The target is a STAS/SEC14 domain-containing protein from Robiginitalea.

Target sequence: MTGTELETTFITEYQLEIGTFRFYKNLVIGKVHEGQAISLDDVLPVIAIGIEFYNAQQPAVYLSDREFSYSLDPTLHLEAHKLFPFLLGYGAVVYNELNLRIARLEQRFLPCPSGIFTSMEEGLAWAQKLIEGHAHSRPHR

Starting nanobody, numbered sequentially along the chain: QVQLQESGGGLVQAGGSLRLSCAASGSIDSIIVMGWYRQAPGKQREFVAISFRRLSFYAGSVKGRFTISRDNAKNTVYLQMNSLEPEDTAVYYCNVITFSGSYWGQGTQVTVSA

Predicted structure:
């Protein structure tokens, strides 16, 4: 048994214009294509799918798997939150110094718990803790 | 699995109107998003409008001139394009996102002459 085993159920994967997005019961893993310049319009489909899958009683963690380099205006996170306020956390998995610096800047605009990781194993472990913490904090079943 | 049939494109004078339609058929389990994108020659495909539940979202360049609507019983999305400008000239593509995937139409040409 590995310490990175994900306990939330996989639902489906979308190949969208900007990248590949895997949806789980309480987790989304997004991988944006190389060289994208991301606006709010570009993420609206992902947000719409998220609204169909998640809510206050079944929220999600988002993990950005930053294998490729892309750009976005960090204030985008504020606008996305207005449309989808049910994130337990937003994590960025980065593999180089530039993407680390970008993620740190973005973190200042995230209105939810956030983290930056250098491996997917670390990101998944962090997401699992948030998911488990949410389940234990609910007073009624 | 999902087939999209677009119609309604054509040639129109500046200031005119067109109405695009896109009907989804085939193995449809549930539609989440229906929308329109466009691509002008030498440019990247760009967002125009999407319809999700009772919400509609528009690119800034078309807001107030274009209206997206859906007929869920027919799995059809429409784009009413008013006050057309030459800059609206492009191939318009329908996009449908279901629980199982994302699907694109073949495109319909809209040409707006000065």
């Amino acid at each position: 048994m590995t310490g990175t085993e994900l306990e939330t159920t996989f639902i489906t994967e979308y190949q969208l214009e900007i990248g590949t997005f895997r949806f789980y019961k309480n987790l989304v893993i997004g991988k944006v294509h190389e060289g994208q310049a991301i606006s709010l319009d570009d993420v609206l489909p992902v947000i719409a799918i998220g609204i169909e899958f998640y809510n206050a009683q079944q929220p999600a963690v988002y993990l950005s798997d930053r294998e490729f380099s892309y750009s976005l205006d960090p204030t985008l996170h504020l606008e996305a939150h207005k449309l989808f306020p049910f994130l337990l956390g937003y994590g960025a998995v980065v593999y180089n110094e530039l993407n680390l610096r970008i993620a740190r800047l973005e973190q200042r605009f995230l209105p939810c718990p956030s983290g930056i990781f250098t491996s997917m194993e670390e990101g998944l472990a962090w997401a699992q803790k948030l998911i488990e913490g949410h389940a234990h904090s609910r007073p009624h079943r | 699995q999902v087939q999209l049939q677009e119609s309604g494109g054509g040639l129109v004078q500046a200031g005119g109107s067109l109405r695009l339609s896109c009907a989804a058929s085939g193995s449809i389990d549930s539609i989440i998003v229906m929308g329109w994108y466009r691509q002008a020659p030498g440019k990247q495909r760009e967002f125009v409008a999407i319809s999700f539940r009772r919400l509609s979202f528009y690119a800034g360049s078309v807001k107030g001139r274009f209206t997206i609507s859906r007929d869920n019983a027919k799995n059809t999305v429409y784009l009413q394009m008013n006050s057309l400008e030459p800059e609206d000239t492009a191939v318009y593509y329908c996009n449908v996102i279901t629980f199982s995937g994302s699907y694109w139409g073949q495109g319909t040409q809209v040409t707006v002459s000065a």

All structures and effects on binding described here are computed predictions, not laboratory measurements.

## Step 1: S100A

The edit removes the hydroxyl from S100 in the binder's CDR3, which only grazes target T12. The variant scores far below the starting design, which remains the baseline. Alanine grazes T12 too, so the contacts do not explain the drop.

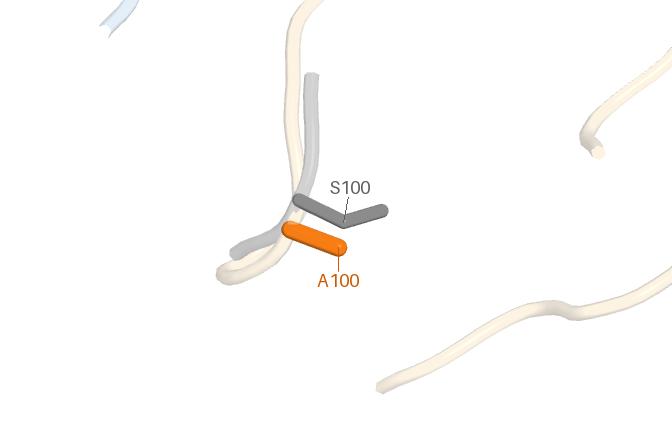
S100A, with the old side chain gray and the new one orange; target residues, blue in close-ups, are too distant to be drawn here. Dashes in these pictures mark polar contacts in a single prediction; a bond that most other predictions lack is treated as absent in the text.

## Step 2: F57M

Binder F57, in CDR2, rests against L44 and L83 on the target's helices. Changing it to methionine is predicted to weaken binding greatly, and the complex can no longer be modelled with confidence. Methionine is also hydrophobic, but its slender, flexible chain may fit this patch poorly.

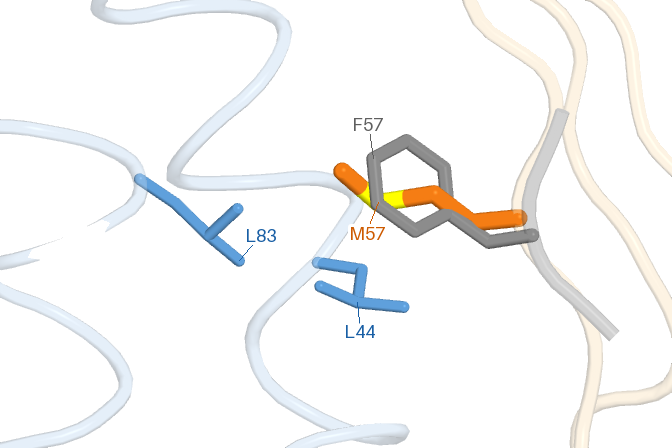
F57M beside target L44 and L83.

## Step 3: F52G

This edit strips the side chain from F52 in CDR2, whose ring lies against target A48 and I51. Predicted binding is greatly improved, and F52G joins the baseline.

Glycine only brushes target E52, but contacts shift around it. Binder V33 now meets target A48 and I49, and binder F47 reaches target P45. Binder I50 loses target L44, and binder F99 loses its backbone hydrogen bond to target Y14. The bulky ring may have kept neighboring residues from settling against the helix.

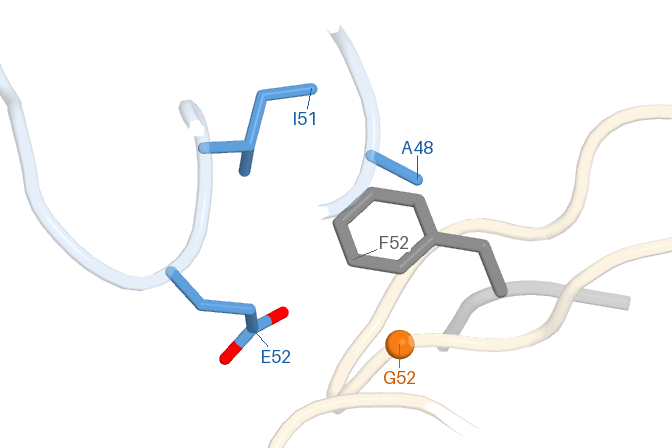
F52G with target A48, I51 and E52.

## Step 4: R53Q/Y58R

In CDR2, R53 packs against target E52 and forms both a salt bridge and a backbone hydrogen bond with it, while Y58 skims target D41 and L44. Together the edits are predicted to be strongly deleterious. No reliable binding arrangement emerges. Removing the charge opposite E52 could matter, but the two effects cannot be separated.

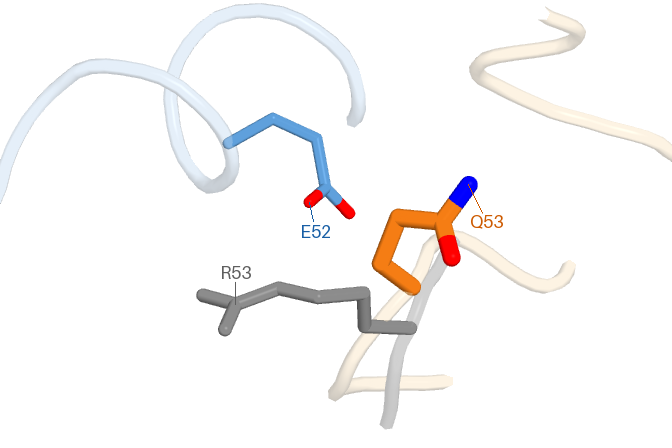
R53Q next to target E52.

## Step 5: F57T

In the current baseline, binder F57 covers target L44, I47, A48, I51 and L83. With threonine in its place, the design scores far below the baseline. T57 keeps only L44, and binder F99 loses a backbone hydrogen bond to target T12. Threonine is probably too short and polar for this hydrophobic patch.

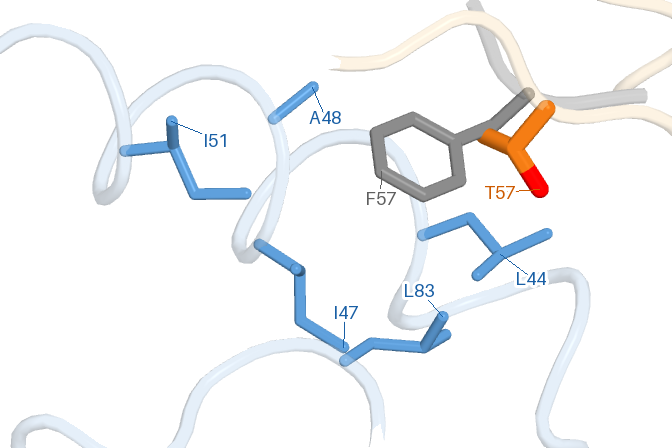
F57T among target L44, I47, A48, I51 and L83.

## Step 6: V33Y

Tyrosine replaces V33, a small CDR1 residue that sits against target A48 and I49. Predicted binding is sharply reduced.

Y33 keeps both contacts, binder I32 gains target I49, and binder R54 hydrogen-bonds to the backbone of target I51, but binder I97 loses I49. The large ring may disturb the fit nearby, so added contacts need not mean a better interface.

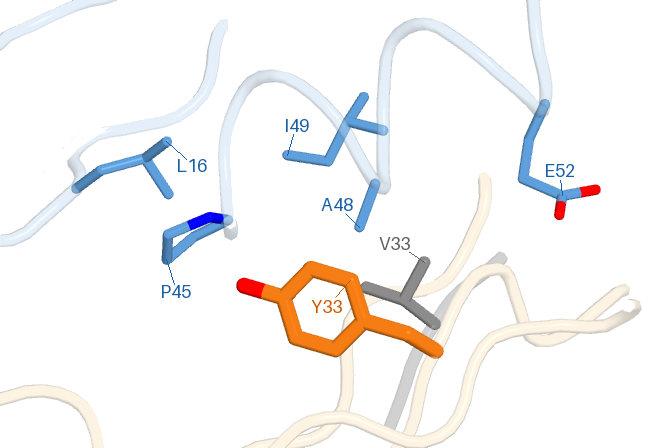
V33Y with target L16, P45, A48, I49 and E52.

## Step 7: F57L/Y58L

Two CDR2 aromatics become leucine: F57 on the hydrophobic patch, and Y58, which hardly reaches target D41 and L44. The pair is predicted to be neutral and is not carried forward. L57 retains target L44, I47 and A48 while giving up I51 and L83, and L58 stays peripheral. Leucine apparently covers enough of the patch.

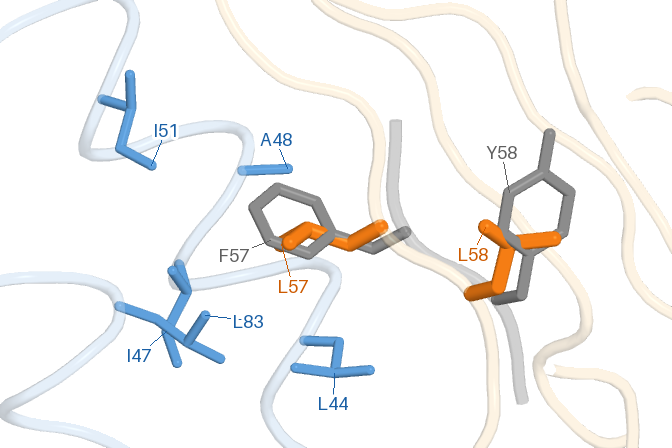
F57L/Y58L with target L44, I47, A48, I51 and L83.

## Step 8: T98S/F99Y

In CDR3, T98 makes a backbone hydrogen bond to target Y14, while F99 makes one to target T12 and leans on I11. The double edit scores far below the baseline and leaves the binder's placement uncertain. Losing threonine's branching or adding a hydroxyl to the ring might upset pairing with the target strand, but neither is tested alone.

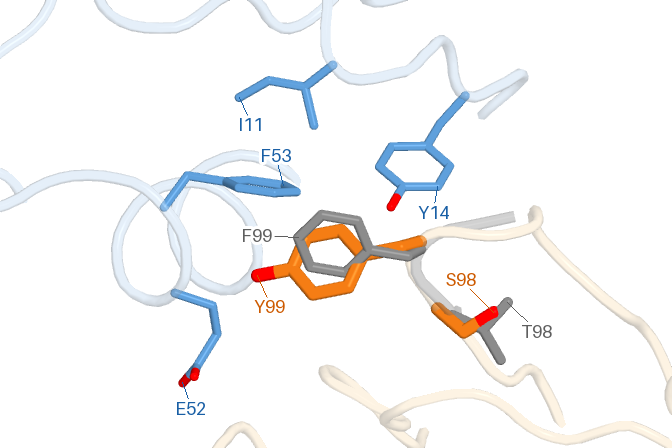
T98S/F99Y laid onto the earlier design's pose, with target I11, Y14, E52 and F53.

## Step 9: I97T

Binder I97, in CDR3, spans the target's strand residue Y14 and helix residue I49. With threonine here, predicted binding is essentially unchanged, and the baseline keeps isoleucine. T97 holds Y14 but lets go of I49, suggesting that this position can do without the I49 contact.

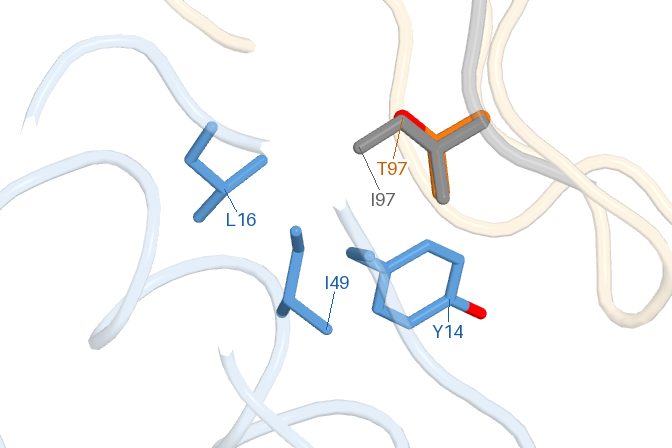
I97T near target Y14, L16 and I49.

## Step 10: R54Y

R54 in CDR2 makes only glancing contact with target I51 and E52. Tyrosine is predicted to strengthen binding, so R54Y enters the baseline. Y54 merely brushes E52, and the contacts offer no clear explanation. A ring may suit this edge of the interface better than a long, charged chain.

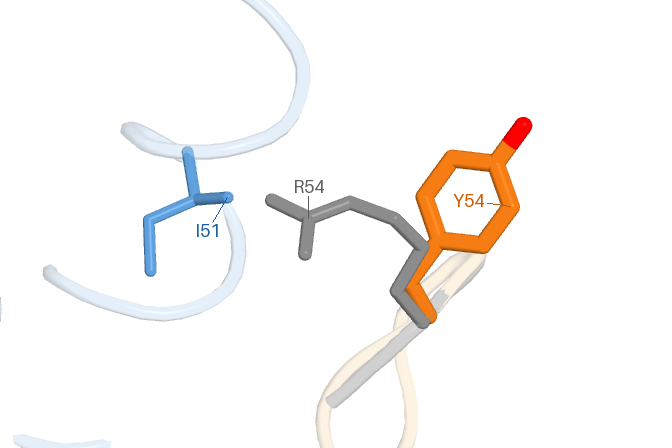
R54Y beside target I51.

## Step 11: S102Y

This edit puts a large ring at S102, a CDR3 residue just within reach of target Q15. It is predicted to be deleterious. Y102 only skims target Y14 and Q15, so it may add bulk without burying useful surface.

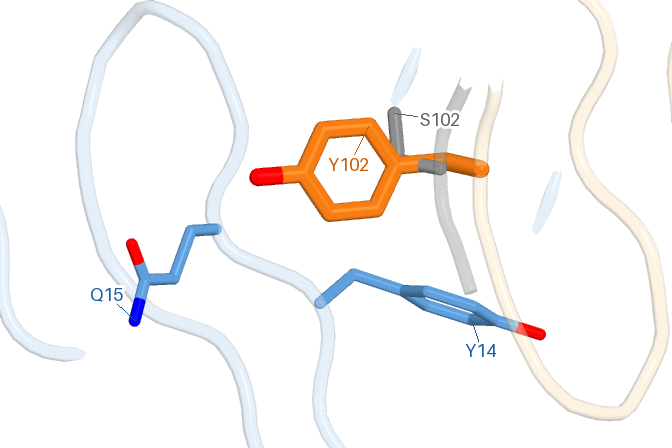
S102Y with target Y14 and Q15.

## Step 12: F57L

Leucine again replaces binder F57, which contacts target L44, I47, A48, I51 and L83, this time as a single edit. The variant scores about level with the baseline, and F57 stays. As in step 7, leucine keeps L44, I47 and A48, so an aromatic ring does not seem essential.

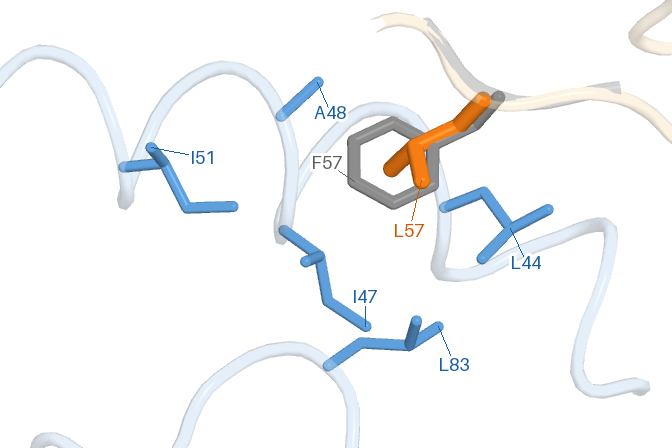
F57L against target L44, I47, A48, I51 and L83.

## Step 13: F57Y

Here binder F57, on the same hydrophobic patch, gains a hydroxyl. The edit is predicted to weaken binding severely, and no dependable model of the complex results. The hydroxyl may be crowded or lack a polar partner. Taken with methionine, threonine and leucine, this suggests that the site is selective for both shape and nonpolar character.

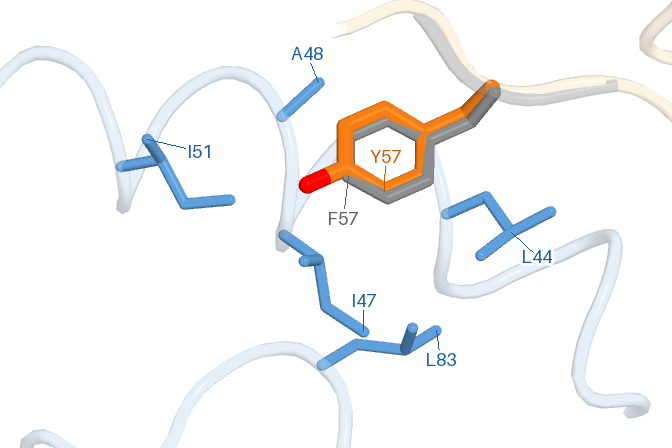
F57Y laid onto the earlier design's pose, with target L44, I47, A48, I51 and L83.

## Step 14: G52E/F99T

Binder G52 lies at the fringe of target E52, and binder F99 contacts target I11 and makes a backbone hydrogen bond to T12. Predicted binding is greatly reduced when both are changed. The binder cannot be placed reliably. A new glutamate could crowd the helix or repel target E52, though losing the F99 ring may also contribute.

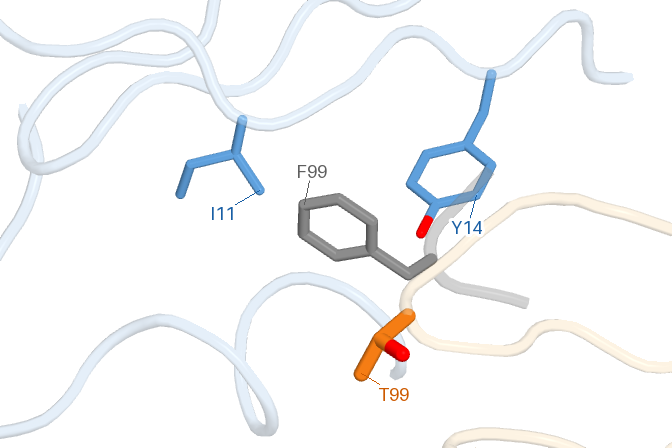
F99T with target I11 and Y14.

## Step 15: L55V/F99R

L55 in CDR2 rests on target I51, while F99 in CDR3 lies along target I11 and T12. The variant scores above the baseline, and both edits are carried forward.

V55 contacts target A48 and I51 and makes a backbone hydrogen bond to target E52. R99 makes one to target Y14, packs against target F53 and hydrogen-bonds to that residue's backbone. Binder V33 and Y54 now pack against E52, with Y54 adding a backbone hydrogen bond. Meanwhile V33 loses A48, and binder R53 loses its salt bridge to E52. Both loops may be better seated, but neither edit can be credited alone.

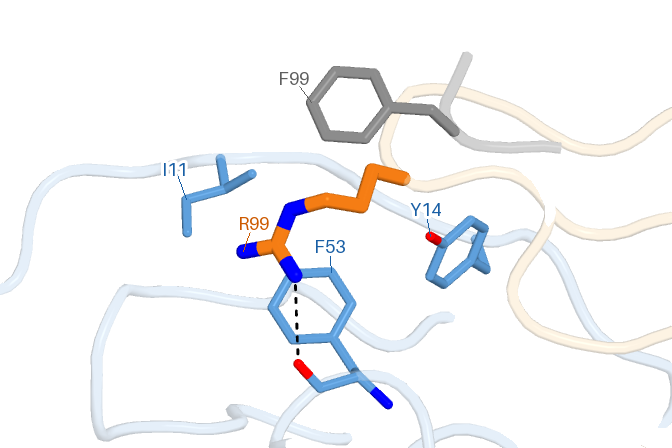
F99R with target I11, Y14 and F53.

## Step 16: G52N

Asparagine adds a side chain at binder G52, which scarcely contacts target E52. Predicted binding is reduced.

N52 hydrogen-bonds to the backbone of target A48 and packs against E52. Binder R53 regains its packing and salt bridge with E52 and bonds to target N55. In exchange, binder V33 loses E52, binder Y54 loses its backbone bond to E52, and binder V55 loses A48. As with phenylalanine, a side chain here seems to displace its neighbors.

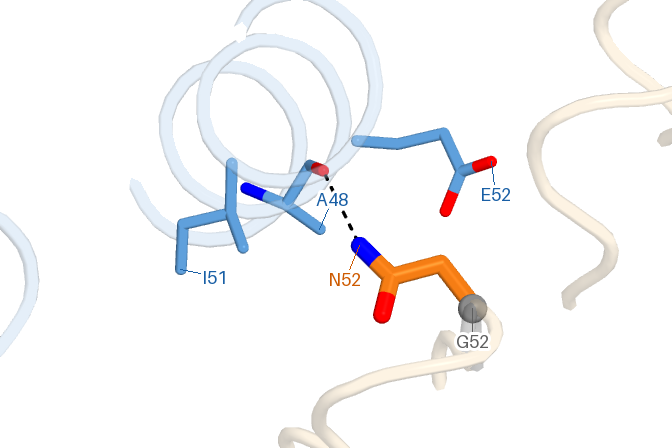
G52N with target A48, I51 and E52.

## Step 17: V33N

Binder V33 now sits against target I49 and E52. Asparagine is predicted to be neutral, so valine stays. N33 preserves both contacts, although binder V55 loses target A48 and its backbone bond to E52. Given the tyrosine result, size probably matters more than polarity here.

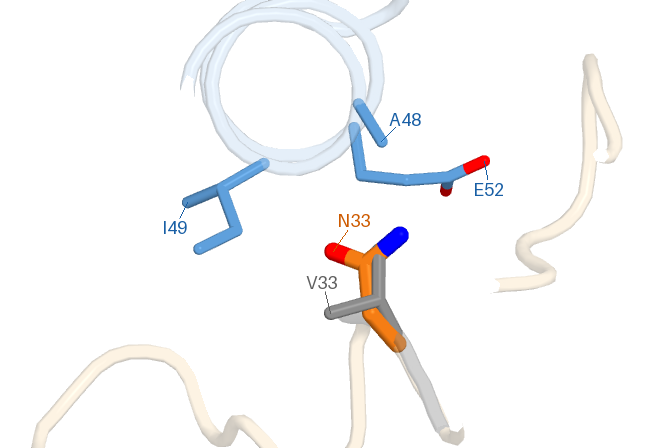
V33N near target A48, I49 and E52.

## Step 18: Y54F

The edit removes the hydroxyl from binder Y54, which lies against target E52, N55 and A56 and makes a backbone hydrogen bond to E52. Predicted binding is about unchanged, and Y54 is retained. F54 keeps these interactions and adds target I51, so the hydroxyl appears dispensable.

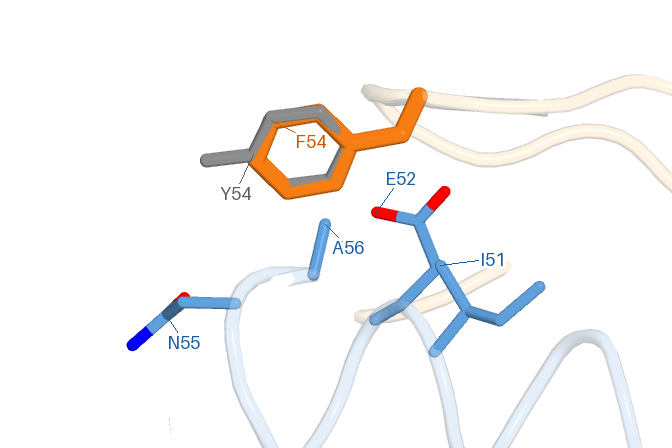
Y54F with target I51, E52, N55 and A56.

## The final design and what the target wants

The best design carries F52G/R54Y/L55V/F99R. It scores far above the starting nanobody, and its interface is predicted with confidence.

Final sequence: QVQLQESGGGLVQAGGSLRLSCAASGSIDSIIVMGWYRQAPGKQREFVAISGRYVSFYAGSVKGRFTISRDNAKNTVYLQMNSLEPEDTAVYYCNVITRSGSYWGQGTQVTVSA

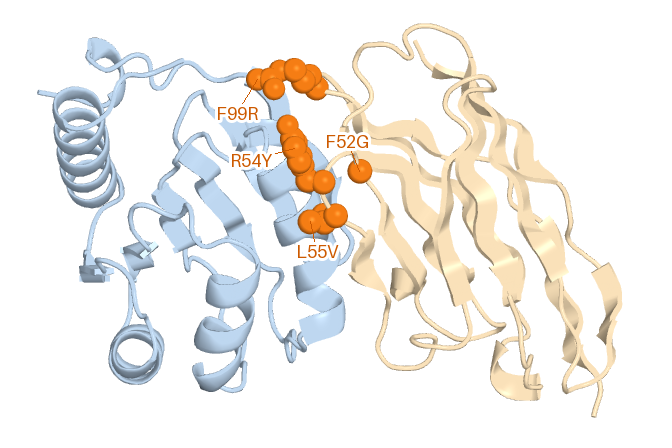
The final complex, with the target pale blue, the binder pale orange and side chains that differ from the start as orange spheres.

The predictions favor a binder that covers the target's hydrophobic patch around L44, I47 and A48 with phenylalanine or leucine at position 57. Methionine, threonine and tyrosine all fare much worse there. Nearby, they favor leaving room for the helix: glycine at binder position 52 rather than phenylalanine or asparagine, and a compact valine or asparagine at 33 rather than tyrosine.

Around target E52, the favored design uses backbone hydrogen bonds from binder residues 53 to 55, with tyrosine or phenylalanine at 54. It does without a salt bridge to E52. Binder V55 and R99 are favored as a pair. In CDR3, T98 and R99 make backbone hydrogen bonds to target Y14, and either isoleucine or threonine at 97 can pack against it. Serine is preferred over alanine at binder position 100 and over tyrosine at 102.

The modelled interface also uses the binder's framework. F47 lies on target D41, L44 and P45, and G60 makes a backbone hydrogen bond to D41. Binder Y37 packs against target E17, which also forms a salt bridge with binder R45. These positions are never edited, so their tolerance is unknown. Elsewhere, the predictions argue against adding bulk that gains a contact at the cost of its neighbors' fit.